An antibody Fv against a clostridial DUF2442 domain-containing protein

The starting design is an antibody Fv that meets its target, a DUF2442 domain-containing protein from Clostridia, mainly through CDR-H3, CDR-L1 and CDR-L2. Every structure and outcome here is computed, with nothing measured at the bench.

Target: MIHMVPRPKEVKALEDYCLQVFFENGETKIYDMSALLEMPFYSKLKNKSLFNTVKVKDITLEWATGQDICPDELYNNSRSF

Starting design: VH: QVQLVQSGAEVKKPGSSVKVSCKASGGTFSDYVISWVRQAPGQGLEWMGWIIAIDGKTNYAQKFQGRVIITADESSNTAYMELNSLKSEDTAVYYCAKDRTIETVDGGLFYLWYFDIWGQGTMVTVSS VL: DIVLTQTPLSLPVSLGDQASISCRSSQSALDSFGRLNLHWYLQKPGQSPKLLIYKVFLLASGVPDRFSGSGSGTDFTLKISRVEAEDLGVYFCSQVNDNNLITFGAGTKLELK

Predicted starting complex, target first:
Amino acid sequence: MIHMVPRPKEVKALEDYCLQVFFENGETKIYDMSALLEMPFYSKLKNKSLFNTVKVKDITLEWATGQDICPDELYNNSRSF
Amino acid sequence: QVQLVQSGAEVKKPGSSVKVSCKASGGTFSDYVISWVRQAPGQGLEWMGWIIAIDGKTNYAQKFQGRVIITADESSNTAYMELNSLKSEDTAVYYCAKDRTIETVDGGLFYLWYFDIWGQGTMVTVSS
Amino acid sequence: DIVLTQTPLSLPVSLGDQASISCRSSQSALDSFGRLNLHWYLQKPGQSPKLLIYKVFLLASGVPDRFSGSGSGTDFTLKISRVEAEDLGVYFCSQVNDNNLITFGAGTKLELK
Repeated sequence: MIHMVPRPKEVKALEDYCLQVFFENGETKIYDMSALLEMPFYSKLKNKSLFNTVKVKDITLEWATGQDICPDELYNNSRSF
Repeated sequence: QVQLVQSGAEVKKPGSSVKVSCKASGGTFSDYVISWVRQAPGQGLEWMGWIIAIDGKTNYAQKFQGRVIITADESSNTAYMELNSLKSEDTAVYYCAKDRTIETVDGGLFYLWYFDIWGQGTMVTVSS
Repeated sequence: DIVLTQTPLSLPVSLGDQASISCRSSQSALDSFGRLNLHWYLQKPGQSPKLLIYKVFLLASGVPDRFSGSGSGTDFTLKISRVEAEDLGVYFCSQVNDNNLITFGAGTKLELK
């Protein structure tokens, strides 16, 4: 049996590089993306116009410039509020 | 624009209490978390505790447990810090500071626990 | 409880110098939810502290880009590429633990030689 984390169904960009993520299991969590912004793959997203392009794609999130995020990272490192 | 304005300087005797006020203007006070931080003359910053204004929940540094009471009054947009059983080493400038809080799209609050707005400070002198 | 150790405690400089201030923590600044929980404040003479850098490396509003923050794990650095007179004062690092208790470092005083 493969263990799967809940999939995102909606995402909203917040201030301070945080994302409000609505998961298909009914949970709503905050993902703080700041730690990833030091990685070259994500560094363009320091630009707020690009950061704000985030959308749900398939089992995770994607930005207009092609970045996506590991589904396990997204769910397991998000925080309920 | 959020501002925090504190009450004026106080001179107190050992064994007494002091209550410092921190009035917020701008924004929505019930959304705030207010911390109190003190600084003895020539010394560094020492966090004392915080209050979540919407529900009155507090947390205190171990050093101040049992001596400090932090409260909030939504009707006056004011947080208070009361320090009891004052000693000479309590002579310090007392600051209030607002934590950075993000409003979520459904009206919830997400606290970030760093201080984006500070009051001007209140000098409390404890001397015999 | 978190212990923050800042070095040096005093840093004499000339205007135009590069400055580097260290903060070492007893606990990782990356919390159990992936948040960076180490921040820097500047207290200019006669003023309240002000937020300078949050989440290790993000500049607060209005902070010029001669300031930078870096580090990982338990070792963090604030750098000023060219010190200006308005940069003089005491720099404090802070960290919050998983129970939302805050600790400050002892401070580093940046002062003219």

Numbering runs sequentially along each chain. In CDR-H3, heavy-chain Arg100 forms salt bridges with target Glu15 and Asp16, while heavy-chain Ile102, Thr104, Val105 and Phe110 lie against the target's strands. Light-chain Phe33 and Arg35 sit by target Arg79, and CDR-L2 reaches target Asp32 and the helical stretch from Ser34 to Glu38. Each mutant is built from and compared with the working design, the best so far.

1. What does heavy-chain p.Arg100Asn + p.Val105Tyr do? Prediction: The mutant is strongly disfavored by the calculation. Arg100 paired with target Glu15 and Asp16, and Val105 rested against target Lys12 and Phe22. The mutant cannot be placed reliably, so lost charge and crowding by tyrosine are only possible causes.

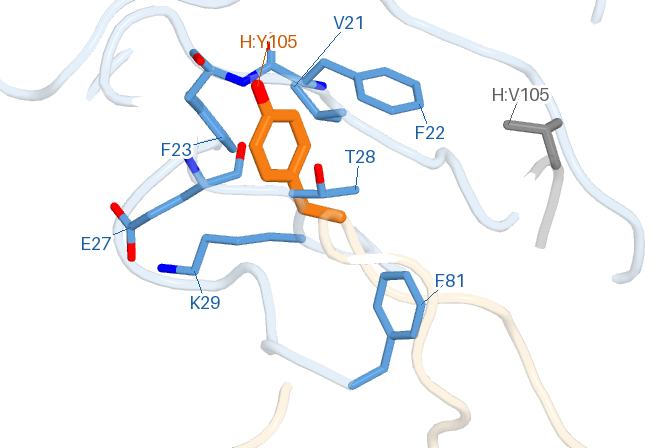
Heavy-chain p.Val105Tyr laid onto the earlier pose near target Phe22 and Phe81, with the old side chain gray, the new one orange and target residues blue. Only one of the repeated predictions is pictured each time, with dashes for its possible hydrogen bonds; only those that persist from model to model count as bonds in the text.

2. How does heavy-chain p.Glu103Arg + p.Phe110Tyr fare? Prediction: Predicted affinity is about unchanged, and neither edit is kept. Position 103 only grazes target Leu14 with either charge, which may explain its tolerance. Tyr110 retains phenylalanine's contacts with target Ile30 and Arg79 and adds Phe81, without evident benefit.

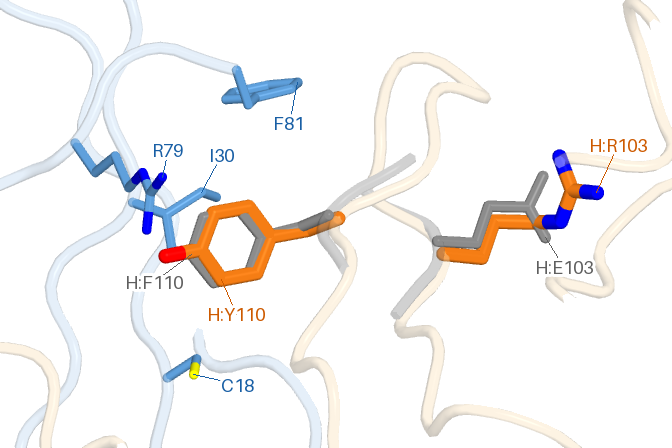
Heavy-chain p.Glu103Arg + p.Phe110Tyr, with target Ile30, Arg79 and Phe81.

3. What follows from heavy-chain p.Phe110Ile + light-chain p.Phe57Tyr? Prediction: It performs about equally in silico, so the working design stays. Ile110 holds target Ile30 but loses Arg79. Tyr57 still meets target Glu38 and adds packing and a backbone hydrogen bond at Ser34. A loss and a gain may cancel, or both may matter little.

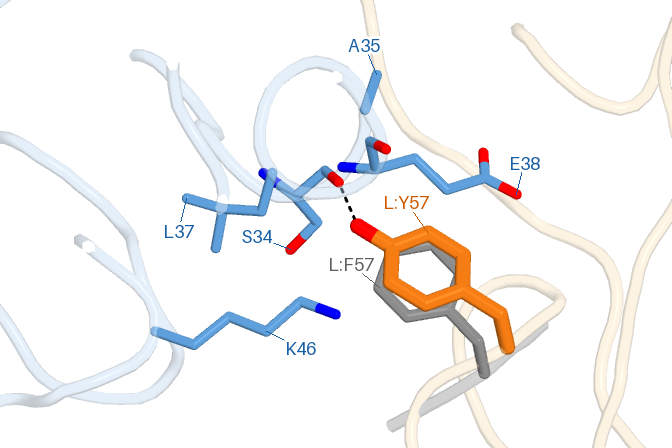
Light-chain p.Phe57Tyr beside target Ser34, Ala35 and Glu38.

4. What about heavy-chain p.Arg100Asn + p.Leu109Val? Prediction: Predicted affinity falls sharply. No dependable pose emerges. Leu109 only brushed target Phe81, whereas Arg100 engaged the acidic target residues Glu15 and Asp16. Both mutants containing Asn100 suffer badly, which suggests the salt bridges matter, although neither isolates that edit.

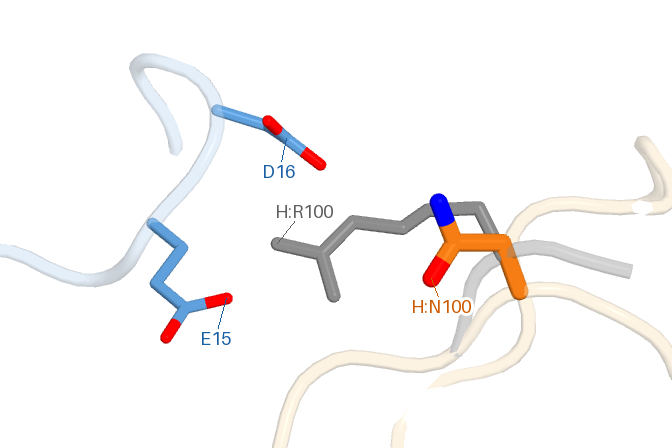
Heavy-chain p.Arg100Asn beside target Glu15 and Asp16.

5. How does light-chain p.Phe33Arg + p.Asn100Asp compare? Prediction: This mutant is predicted to bind more weakly. Phe33 lay against target Arg79, which light-chain Asn100 scarcely reached. Replacing the ring with a positive charge could repel that arginine, but the new arrangement is uncertain and the aspartate may contribute.

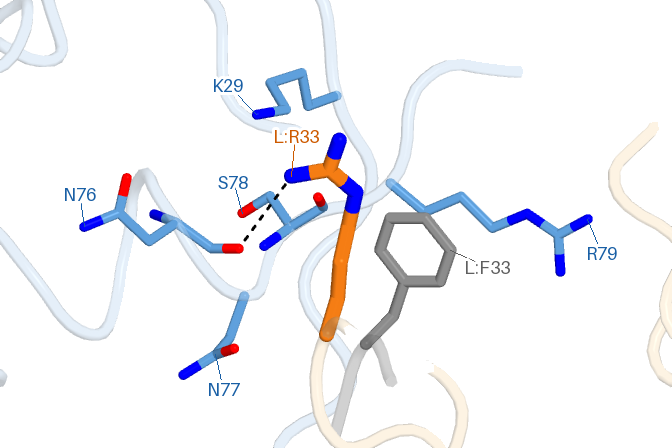
Light-chain p.Phe33Arg near target Asn77, Ser78 and Arg79.

6. What does heavy-chain p.Phe110Tyr do alone? Prediction: The calculation shows no real preference, and the edit is not kept. The ring stays on target Ile30 and trades Arg79 for Phe81, while heavy-chain Val105 gains packing against target Gln20. In this setting the added hydroxyl seems merely tolerated.

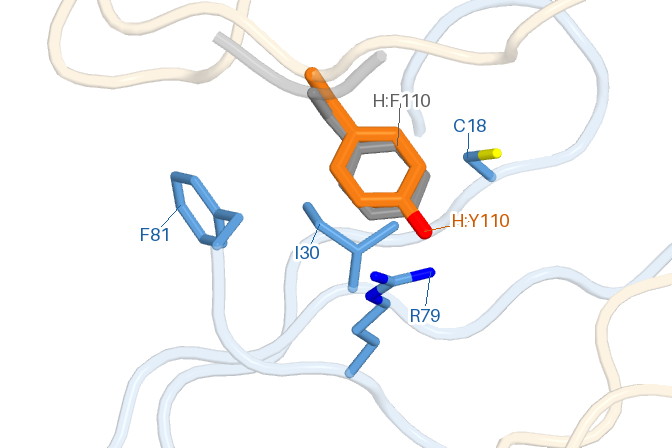
Heavy-chain p.Phe110Tyr among target Cys18, Ile30, Arg79 and Phe81.

7. What is the effect of heavy-chain p.Thr104Ile + p.Phe110Arg? Prediction: The pair is computed to be highly unfavorable. Thr104 fitted against target Gln20 and Phe81, and Phe110 against Ile30 and Arg79. Their replacements have no trustworthy placement. Arginine plausibly suits neither a hydrophobic neighbor nor a positive one, though the larger, nonpolar Ile104 could also be responsible.

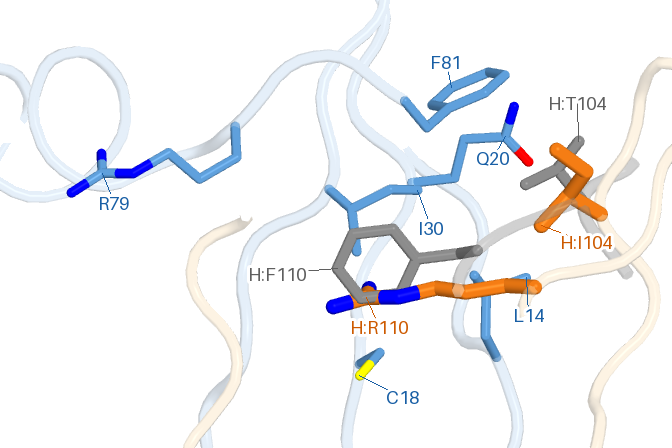
Heavy-chain p.Thr104Ile + p.Phe110Arg, with target Gln20, Ile30, Arg79 and Phe81.

8. How does heavy-chain p.Val105Met + light-chain p.Leu36Phe perform? Prediction: It underperforms in silico. Met105 keeps target Lys12 and the backbone hydrogen bond to Gln20, but its packing shifts from Phe22 to Gln20. Phe36 meets target Ala35 as leucine did, and light-chain Phe33 gains target Asn77 and Ser78. Extra bulk may fit poorly, but the contacts give no clear explanation.

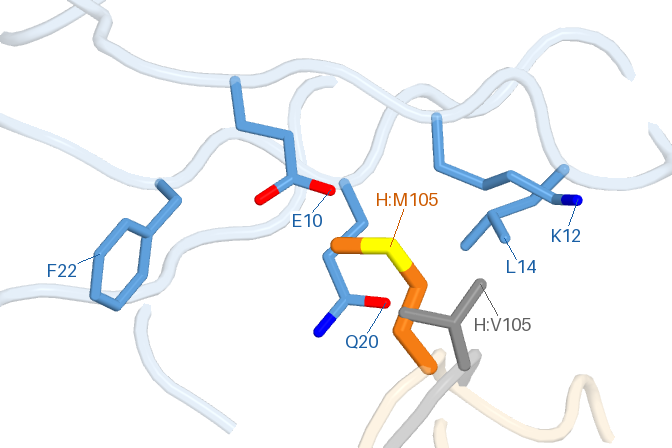
Heavy-chain p.Val105Met near target Lys12, Gln20 and Phe22.

9. What happens with heavy-chain p.Val105Asp + p.Leu112Arg? Prediction: Much weaker binding is predicted. Val105 touched target Lys12 and Phe22, and Leu112 touched Asp16. Each new charge might seem to have a partner nearby, yet the mutant finds no convincing pose. Stripping water from charged groups at these packed positions may cost more than pairing returns.

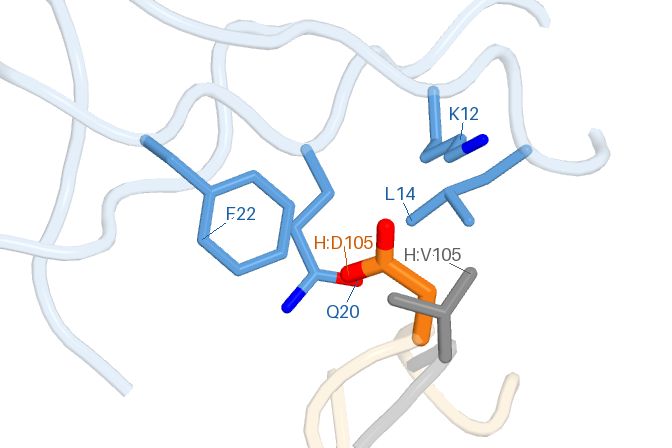
Heavy-chain p.Val105Asp laid onto the earlier pose near target Lys12, Gln20 and Phe22.

10. Where does heavy-chain p.Phe110Val + light-chain p.Leu58Ile land? Prediction: Predicted affinity holds roughly level, and the working design is unchanged. Val110 keeps target Ile30 and exchanges Arg79 for Phe81, while Ile58 preserves the contact with target Tyr17. Both sites appear to accept these hydrophobic substitutes.

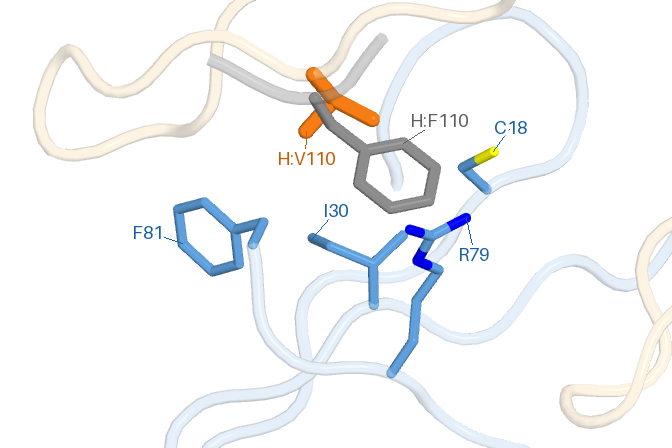
Heavy-chain p.Phe110Val among target Ile30, Arg79 and Phe81.

11. What comes of heavy-chain p.Arg100Tyr + p.Phe110Asp? Prediction: The calculation disfavors it. Its geometry is unresolved, but tyrosine cannot reproduce the salt bridges to target Glu15 and Asp16. Aspartate is also a poor match for target Ile30, even with Arg79 nearby. Either edit could explain the decline.

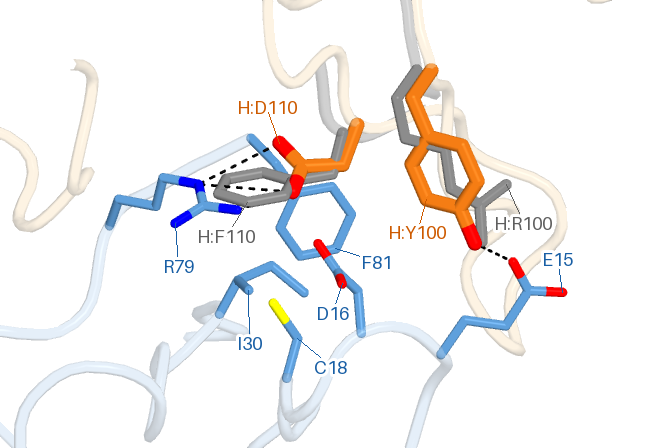
Heavy-chain p.Arg100Tyr + p.Phe110Asp, with target Glu15, Asp16, Ile30 and Arg79.

12. How does heavy-chain p.Phe110Tyr + light-chain p.Arg35Ile fare? Prediction: Predicted affinity rises greatly, and both edits enter the working design. Ile35 rests on target Asp32 as arginine did, without putting a positive charge beside target Arg79. That arginine now forms a salt bridge with light-chain Asp31 and a hydrogen bond with Tyr110, whose ring contacts target Ile30, Arg79 and Phe81. Light-chain Phe33 gains target Asn77 and Ser78, while contacts with target Phe22, Ala35 and the Asp16 backbone are lost. Since Tyr110 alone was neutral, relief of repulsion at position 35 is the likely driver, perhaps in cooperation with the tyrosine.

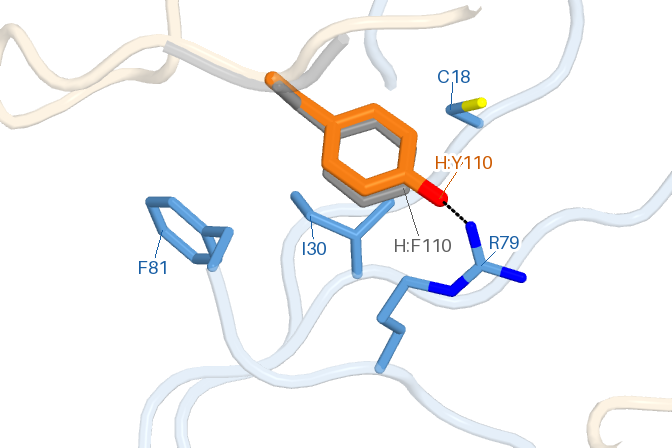
Heavy-chain p.Phe110Tyr beside target Cys18, Ile30, Arg79 and Phe81.

13. What does heavy-chain p.Phe115Ile do? Prediction: It outperforms the working design in silico and is carried forward. Neither side chain at this CDR-H3 position has a stable target contact, although heavy-chain Val105 regains target Phe22. Direct contacts do not explain the gain, which might reflect a change in how the loop is supported.

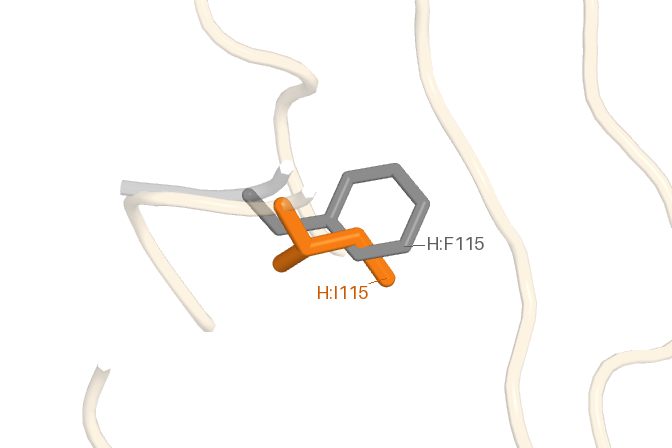
Heavy-chain p.Phe115Ile, with no target residue close enough to be drawn.

14. What about light-chain p.Tyr54Phe + p.Phe57Trp? Prediction: The mutant is predicted to bind more tightly and becomes the working design. Phe54, in the framework, keeps target Asp16 and adds Tyr17. Where Phe57 met only target Glu38, Trp57 also covers Ser34 and Ala35 and hydrogen bonds to the Ser34 backbone. Light-chain Leu58 gains target Leu37 and Lys46. Broader coverage of this helical surface probably helps, but neither edit can be credited separately.

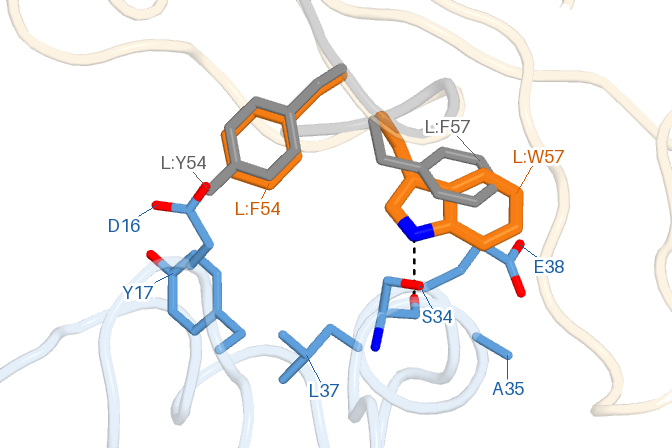
Light-chain p.Tyr54Phe + p.Phe57Trp, with target Asp16, Tyr17, Ser34, Ala35 and Glu38.

15. How does light-chain p.Gly34Ile + p.Leu58Tyr compare? Prediction: It underperforms by a wide margin in silico and is set aside. Gly34 skimmed target Ala35, while Ile34 has no lasting target contact. Tyr58 hydrogen bonds to target Glu38 and the Ser34 backbone but gives up leucine's packing against Tyr17, Leu37 and Lys46. Target Arg79 also loses its salt bridge to light-chain Asp31 and its packing with heavy-chain Tyr110. The new hydrogen bonds apparently cannot repay these losses, and replacing glycine may distort CDR-L1.

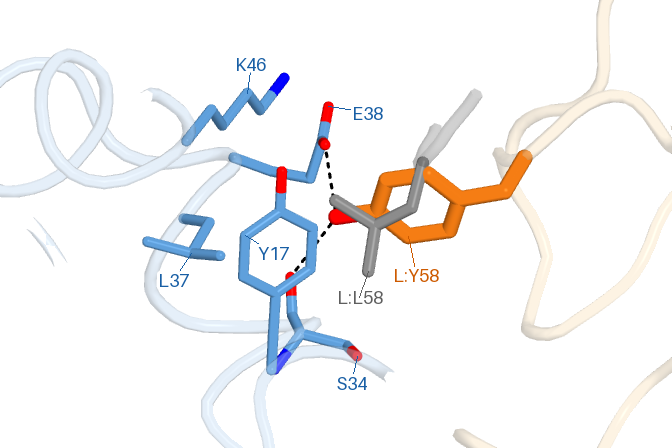
Light-chain p.Leu58Tyr near target Tyr17, Ser34, Leu37, Glu38 and Lys46.

The best design overall is mutant 14, carrying heavy-chain p.Phe110Tyr + p.Phe115Ile and light-chain p.Arg35Ile + p.Tyr54Phe + p.Phe57Trp. The calculation strongly favors it over the start, and its interface is confidently modelled.

Final design: VH: QVQLVQSGAEVKKPGSSVKVSCKASGGTFSDYVISWVRQAPGQGLEWMGWIIAIDGKTNYAQKFQGRVIITADESSNTAYMELNSLKSEDTAVYYCAKDRTIETVDGGLYYLWYIDIWGQGTMVTVSS VL: DIVLTQTPLSLPVSLGDQASISCRSSQSALDSFGILNLHWYLQKPGQSPKLLIFKVWLLASGVPDRFSGSGSGTDFTLKISRVEAEDLGVYFCSQVNDNNLITFGAGTKLELK

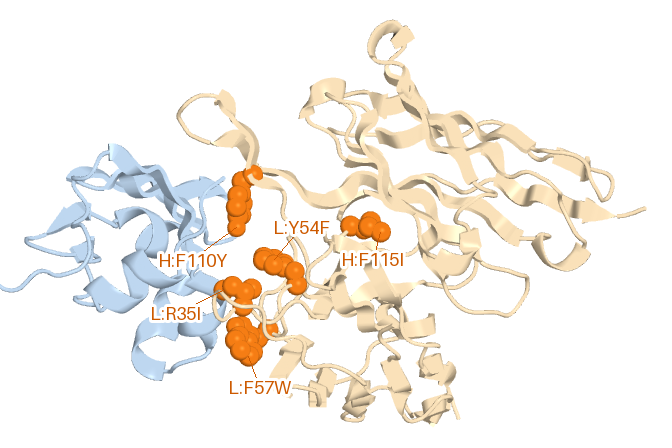
The final complex, with the target pale blue, the binder pale orange and side chains that differ from the start as orange spheres.

What does this target want from a binder? At the acidic loop around target Asp16, the predictions favor keeping positive heavy-chain Arg100, supported by Leu112 packing and a Tyr114 hydrogen bond. Along the strands, they favor compact, uncharged side chains such as heavy-chain Ile102, Thr104 and Val105. Around target Arg79, they favor neutral Ile35, acidic Asp31 and aromatic Phe33 on the light chain, together with heavy-chain Tyr110, a position that also tolerates hydrophobic residues in the starting design. Over target Tyr17 and the helical surface, they favor light-chain Phe54, Trp57 and Leu58 together, with light-chain Lys55 paired to target Asp32. Away from direct contact, they prefer isoleucine to phenylalanine at heavy-chain 115.

The warnings are less certain because they come from paired edits. The predictions argue against removing the charge at heavy-chain 100, placing positive side chains near target Arg79, and introducing charge at heavy-chain 105, 110 or 112. They also discourage enlarging heavy-chain Val105 or light-chain Gly34, and trading the packing of light-chain Leu58 for hydrogen bonds.